The target is 5-formyltetrahydrofolate cyclo-ligase from Nitrospirota.

Target sequence: MLATLKKEIRRGVLGIRDSLSVQDRINFSRQICNNLLNLEEFSKAKVVHFFLNTKSEVITEDAVRKSLLIGKDVVVPVIDKEHKRILLSKLNDYDNELMVMPHGIHEPRTEFFRPVQLNNIDLMAIPGVAFDKSGHRLGYGAGYYDKLLETEHTRPLLVALAFELQIVDEIPVGSHDVRVDMIVTEERIIRITGSAGLHSRLTWNS

Starting binder sequence: MSEEEEDKEELKEFALEQVEYFRSDGDPEFLEELKEEVRSYDLDNPLDFKDIYNFMMDILIDAEHIEKFERLYNKVKKRRKR

A model of the two together, with the target as the first chain:
């Protein structure tokens, strides 16, 4: 039942996303980039993580390049195959430090691997298939980000970069996908109430 | 069991093994969700057949496992076109 609902949502949303024209994908991604970079939360972040897009995802190249130009410490994922996890690496030069891996994702070449601990990241831009306004995220099934974030007591501000078409009414109850703090689309910024409060509400003055 | 059914079973068994391999050190409840996702795919349904590929490409991280999955997938895909 739950798996069937998730499968149907993924199929529906990815079908629509895959049908975006190249021009629309580029234009929407550029607007998403602009919306992200104009956030107060982004302005305050010193260390920012970006996924490097694949398939029909939001294109993050412009956001990464602009972040480097304005002096942010930019962090990108690297697959640690031996331990079945994502490592985080500081990127200094978009044009000279990345290579295309067999699965189609750009990653830093080995000689440019500069490890960063998750707790040093202020803002993490993350992907997904679908999101709802409660901050639930439906991923591709792999759970790399869920695995990365499972064991941390403190975490970066989690910002989904998504096309508006990826916003759905409700992600099925019982999902173990990581909840996000914000969703940035080409049309708006959705701030999720209560996502950070799930872990902090018992320990904060409220 | 026909060769077609054997090929489908082999594909699903490999997918389940890879899900287990990927998440064996994680949250057991999330592992079971991923396994139920794999079980939910009806490989005779063309939409499900496309979806299991996309689902597994997110999970598979080793080149040799990706190559094996693609070989198994393509074997089933070739039979569907007959």
């Amino acid at each position: 039942m739950l798996a069937t609902l998730k499968k149907e949502i993924r199929r529906g949303v990815l079908g629509i996303r895959d049908s975006l024209s190249v021009q629309d994908r580029i234009n929407f991604s550029r607007q998403i980039c602009n919306n992200l970079l104009n956030l107060e939360e982004f302005s305050k972040a010193k260390v920012v993580h970006f996924f490097l897009n694949t398939k029909s995802e939001v294109i993050t190249e412009d956001a990464v390049r602009k972040s480097l130009l304005i002096g942010k410490d930019v962090v990108v994922p690297v697959i640690d195959k031996e331990h079945k996890r994502i490592l985080l690496s500081k990127l200094n030069d978009y044009d000279n430090e990345l290579m295309v891996m067999p699965h189609g994702i750009h990653e830093p070449r080995t000689e440019f691997f500069r490890p960063v601990q998750l707790n040093n990241i202020d803002l993490m831009a993350i992907p997904g298939v679908a999101f709802d306004k409660s901050g639930h995220r439906l991923g591709y099934g792999a759970g790399y980000y869920d695995k990365l974030l499972e064991t941390e007591h403190t975490r970066p501000l989690l910002v989904a970069l998504a096309f508006e078409l990826q916003i759905v009414d409700e992600i099925p109850v019982g999902s173990h996908d990581v909840r996000v703090d914000m969703i940035v689309t080409e049309e708006r910024i959705i701030r999720i109430t209560g996502s950070a409060g799930l872990h902090s509400r018992l320990t904060w003055n409220s | 069991m026909s060769e077609e059914e054997e090929d489908k079973e082999e594909l699903k068994e490999f997918a389940l093994e890879q899900v287990e391999y990927f998440r064996s050190d994680g949250d057991p409840e999330f592992l079971e969700e991923l396994k139920e996702e794999v079980r939910s795919y009806d490989l005779d349904n063309p939409l499900d057949f496309k979806d299991i590929y996309n689902f597994m490409m997110d999970i598979l991280i080793d080149a040799e496992h990706i190559e094996k999955f693609e070989r198994l997938y393509n074997k089933v895909k070739k039979r569907r076109k007959r």

Every structure and every change in binding described here is computed, not measured.

## Trial 1: positions 54 and 61

The binder changes from N to I at position 54, in helix 3, and from I to V at position 61, in the following loop. In a word, the predicted effect is neutral.

Binder N54 only grazes the target's K55, and I54 makes similarly faint contact with K55 and Y140. The shorter V61 trades the target's K81 and K84 for I79, H103 and Y144. Contacts seem to be exchanged with little net gain, and the starting design remains the running best.

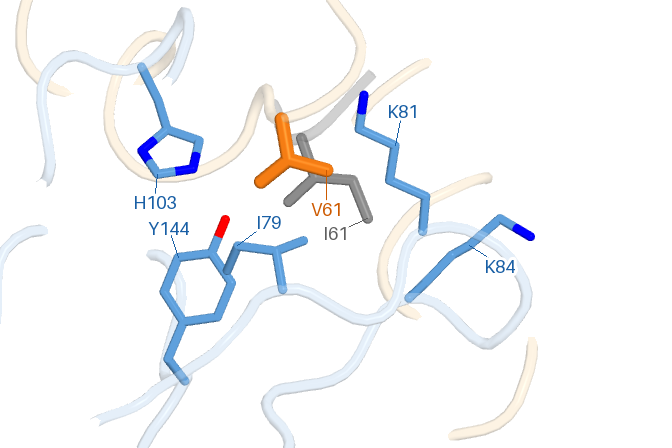
I to V at position 61 with target I79, K81, K84, H103 and Y144; in the close-ups, old side chains are gray, new ones orange and target residues blue. These views use one predicted model apiece and draw its polar contacts as dashes; a bond that most other predictions lack is treated as absent in the text.

## Trial 2: positions 22 and 30

This trial substitutes F to V at position 22, in helix 1, and F to R at position 30, in helix 2. The variant is predicted to associate with the target more readily than the running best.

Binder F22 rests against the target's A142 and Y144, whereas V22 only brushes these and K84. Binder F30 lies against the target's G143 and H176, while R30 forms salt bridges with D146 and D177, despite approaching the positive K6. Arginine plausibly suits this acidic patch, although neither substitution is tested alone. The variant becomes the running best.

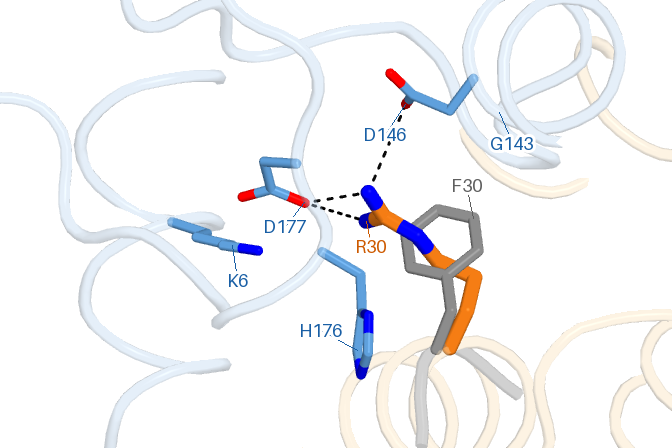
F to R at position 30 with target K6, G143, D146, H176 and D177.

## Trial 3: positions 22 and 27

The substitutions are V to A at position 22 and D to S at position 27, in the loop after helix 1. Together, they probably leave the binder holding the target less tightly.

The variant cannot be placed reliably on the target, so its contacts are unknown. Alanine may be too small to keep the light contacts of V22. Serine removes an unfavorable charge near the target's E150, but may also give up the contact of binder D27 with H176. Neither substitution is kept.

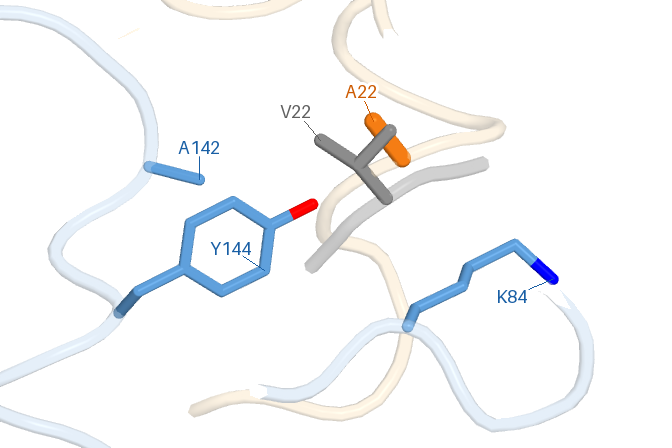
V to A at position 22 with target K84, A142 and Y144.

## Trial 4: positions 36 and 58

Here the binder changes from E to L at position 36, in helix 2, and from D to F at position 58, in helix 3. The model expects binding to fall sharply.

No dependable bound structure emerges. Binder E36 has only a glancing contact with the target's A3, but D58 forms a salt bridge with K55 and lies against Y140. Phenylalanine cannot pair with lysine in that way, making position 58 the likelier cause. The running best stands.

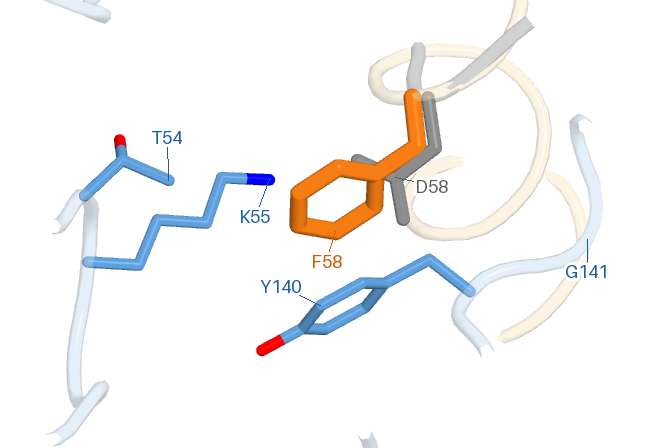
D to F at position 58 with target T54, K55, Y140 and G141.

## Trial 5: position 66

The only substitution is I to W at position 66, in helix 4. Against the running best, the variant is predicted to bind more weakly.

Both side chains rest on the target's H103, so the large ring finds no new partner. Elsewhere, binder Y21 gains a backbone hydrogen bond to the target's K84, while binder I61 loses one to K81. The added bulk may shift the binder, but these contacts do not clearly explain the decline. I66 is retained.

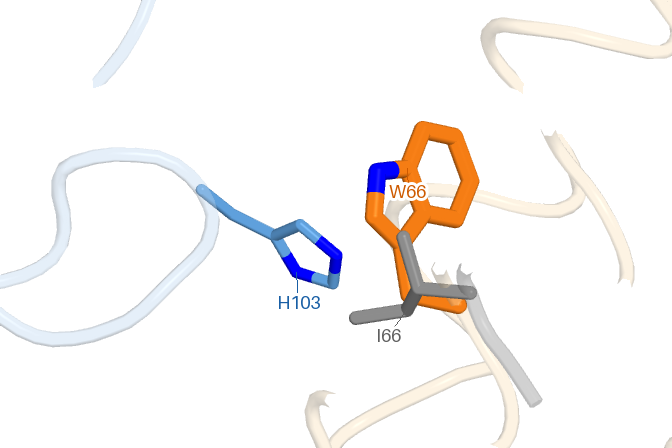
I to W at position 66 with target H103.

## Trial 6: positions 41 and 47

The binder changes from Y to E at position 41, in the loop after helix 2, and from L to E at position 47, in helix 3. The prediction can be summed up as much worse.

Binder Y41 lies against the target's K7, and L47 against R11. Glutamate might seem a natural partner for both, yet the variant's placement is uncertain. Lysine and arginine also have long hydrocarbon stems, and covering these may matter more than adding negative charge near the binder's D48 and D51. Both substitutions are discarded.

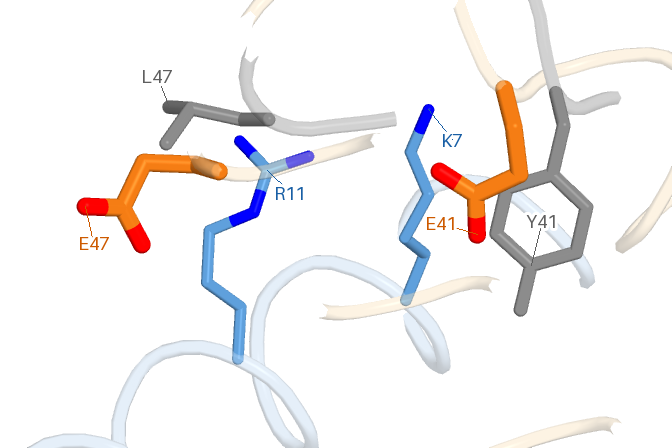
Y to E at position 41 and L to E at position 47 with target K7 and R11.

## Trial 7: positions 29 and 58

This trial combines E to I at position 29, in helix 2, with D to R at position 58. The variant is expected to associate far less readily than the running best.

The model settles on no trustworthy arrangement. Binder E29 hydrogen-bonds to the target's S175 and H176, which an isoleucine side chain cannot do. Arginine at 58 would replace the attraction to the target's K55 with repulsion. Either change could account for the result, and neither is adopted.

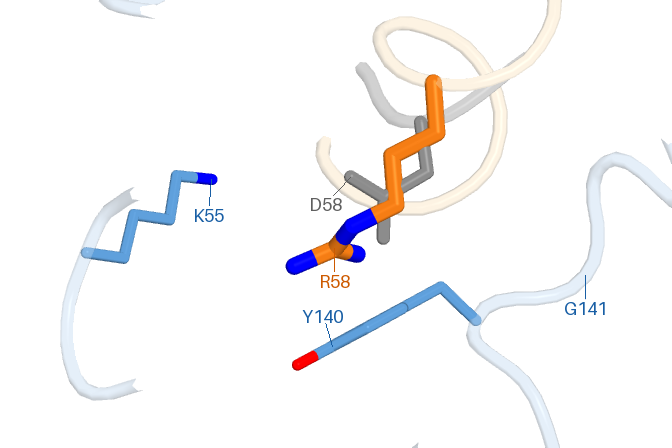
D to R at position 58 with target K55, Y140 and G141.

## Trial 8: positions 21 and 25

The substitutions are Y to R at position 21, in helix 1, and D to V at position 25, in the next loop. The pair probably leaves the binder with a much looser hold on the target.

Binder Y21 leans on the target's K84, and D25 forms a salt bridge with K147. Arginine would bring a positive charge toward the first lysine, and valine would leave the second without its partner. This reasoning rests on the old contacts, because the new complex is too uncertain to interpret. The running best is unchanged.

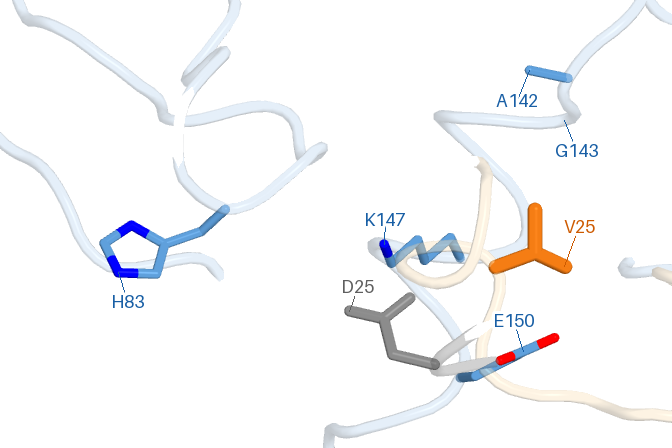
D to V at position 25, with the variant superimposed on the earlier design's pose, beside target H83, A142, G143, K147 and E150.

## Trial 9: positions 27 and 34

The binder changes from D to N at position 27 and from L to H at position 34, in helix 2. For this pair, the model expects binding to fall.

Binder N27 replaces the repulsion from the target's E150 with a hydrogen bond, though it loses contact with H176. Binder L34 sits against the target's A142, whereas H34 lies against G141 and hydrogen-bonds to its backbone. The new bonds look favorable and do not explain the outcome. A rigid ring may fit poorly so close to the target's backbone. The variant is set aside.

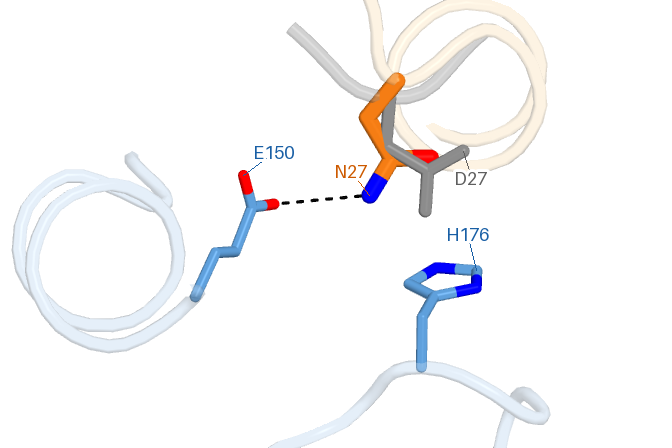
D to N at position 27 with target E150 and H176.

## Trial 10: positions 34 and 62

Here the substitutions are L to M at position 34 and D to K at position 62, in the loop after helix 3. Compared with the running best, the variant's predicted binding is far weaker.

No reliable complex is obtained. Methionine is longer than leucine and could crowd the target's A142. Binder D62 only skims the target's K81, but a lysine there would bring like charges together. The two effects cannot be separated, and both substitutions are dropped.

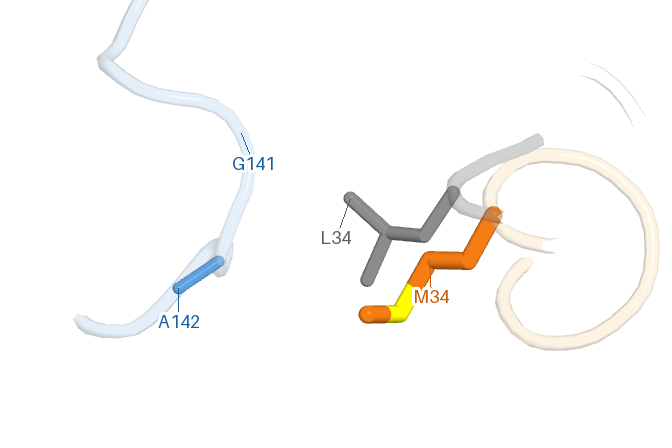
L to M at position 34 with target G141 and A142.

## Trial 11: positions 22 and 61

The binder changes from V to T at position 22 and from I to L at position 61. In short, the computed outcome is much worse.

Both substitutions preserve size, yet the variant has no well-defined position on the target. Threonine puts a hydroxyl where V22 brushes the target's A142 and Y144. Leucine branches differently from I61, which rests against the target's K81 and Y144 and makes a backbone hydrogen bond to K81. Polarity or shape may matter, but the old contacts hardly explain so large a loss. V22 and I61 stay.

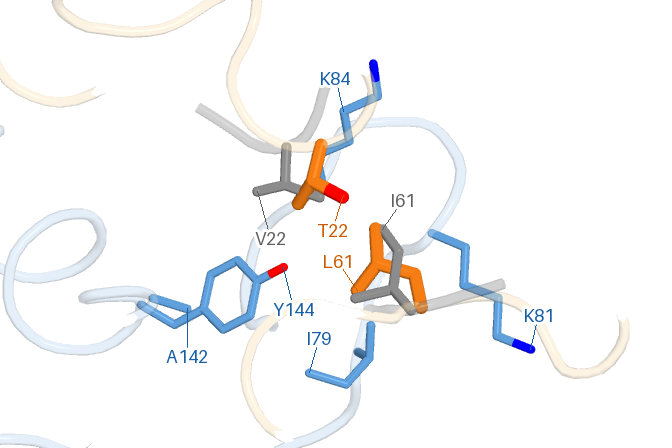
I to L at position 61 and V to T at position 22 with target I79, K81, K84, A142 and Y144.

## Trial 12: position 22

This trial makes one substitution, V to L at position 22. The variant is predicted to associate less readily than the running best.

Binder L22 presses more fully against the target's K84 but loses valine's light contacts with A142 and Y144. Together with the alanine and threonine variants, each of which carries a second substitution, this suggests a preference for a compact hydrophobic side chain of valine's size. V22 is kept.

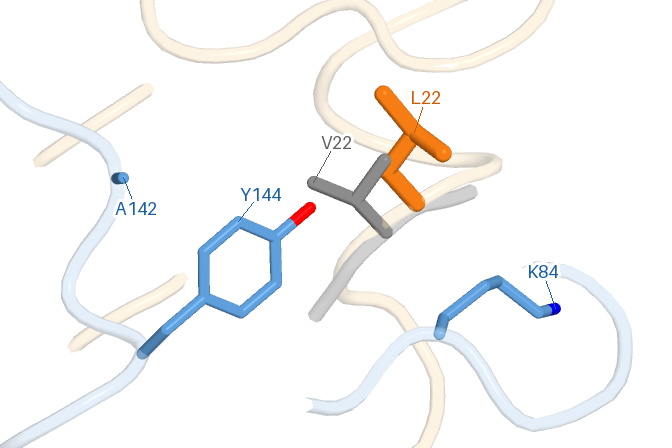
V to L at position 22 with target K84, A142 and Y144.

## Trial 13: position 34

The sole substitution is L to T at position 34. It probably leaves the binder holding the target much more tightly.

Binder T34 gives up leucine's contact with the target's A142 and only grazes G141. Around it, binder R23 moves its hydrogen bond from the backbone of A142 to that of G141. Binder R30 settles against the target's D146 and escapes K6, and binder E37 meets A3, although I61 loses its backbone bond to K81.

A smaller side chain seems to let its neighbors seat better, which also fits the poorer predictions for the variants containing bulkier histidine or methionine. This variant is the new running best.

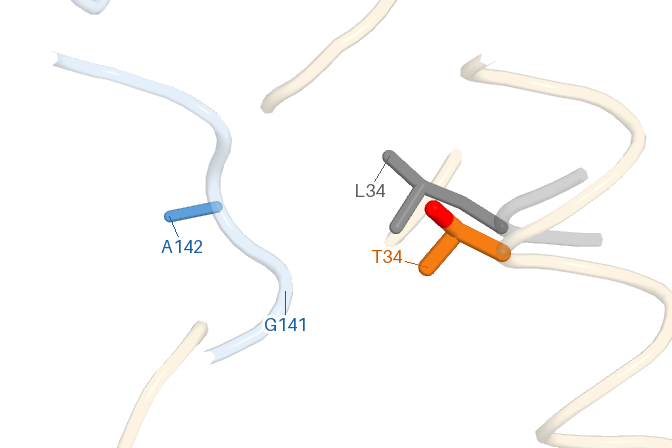
L to T at position 34 with target G141 and A142.

## Trial 14: positions 40 and 47

The binder changes from S to A at position 40, in helix 2, and from L to Q at position 47. The model expects binding to rise.

Binder A40 keeps the backbone hydrogen bond to the target's K7 and adds contact with A3. Alanine also favors helix formation. Binder Q47 lies against the target's R11 as leucine does, so this position accepts an uncharged polar side chain. The contact with A3 may explain the gain, but neither substitution is isolated. Both enter the running best.

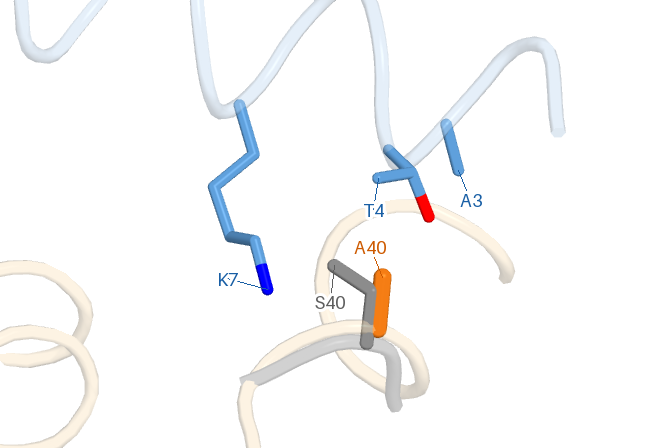
S to A at position 40 with target A3, T4 and K7.

## Trial 15: positions 33 and 51

The substitutions are E to R at position 33, in helix 2, and D to S at position 51, in helix 3. Beside the running best, the variant is predicted to bind far more weakly.

Binder E33 forms a salt bridge with the target's K6, and D51 with R11. Arginine reverses the first charge and serine removes the second, and the variant cannot be positioned with confidence. Weaker attraction to this basic helix is the likely reason. Neither substitution is retained.

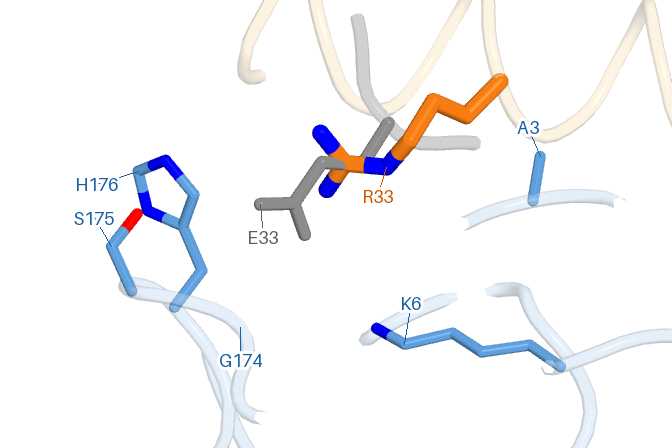
E to R at position 33 with target A3, K6, G174, S175 and H176.

## The resulting design

The best design overall comes from trial 14. It carries F to V at position 22, F to R at 30, L to T at 34, S to A at 40 and L to Q at 47. Its interface is modelled with confidence, and its predicted binding is far better than that of the starting design.

Final binder sequence: MSEEEEDKEELKEFALEQVEYVRSDGDPERLEETKEEVRAYDLDNPQDFKDIYNFMMDILIDAEHIEKFERLYNKVKKRRKR

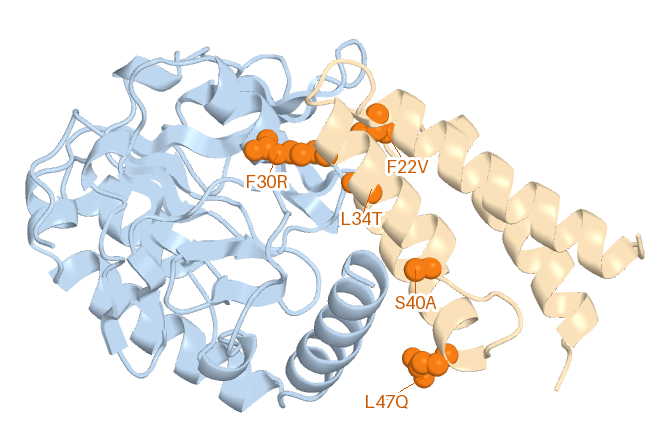
The whole final complex, with the target pale blue, the binder pale orange and the side chains that differ from the start as orange spheres.

## What the target asks of a binder

The predictions favor acidic residues at binder positions 33, 37, 48 and 51, facing the target's basic K6, K7, R10 and R11, with uncharged Y41, A40 and Q47 alongside. They also favor keeping binder D58 for the target's K55, and E29 for H176. Arginine suits position 30, where in the final complex it lies against the target's D146 and H176 and forms a salt bridge with E150.

Near the target's G141 and A142, the predictions favor compact side chains: valine at 22 and, most clearly, threonine at 34. Binder R23 supplies hydrogen bonds to the backbone there. Binder Y21 and I61 cover the target's K81 and K84, and I66 meets H103.

The changes to avoid appear to be extra bulk at 22, 34 or 66, removal or reversal of the acidic charges that pair with the target's lysines and arginines, and glutamate at both 41 and 47. Many of these preferences come from paired substitutions, so they are less certain than those tested alone.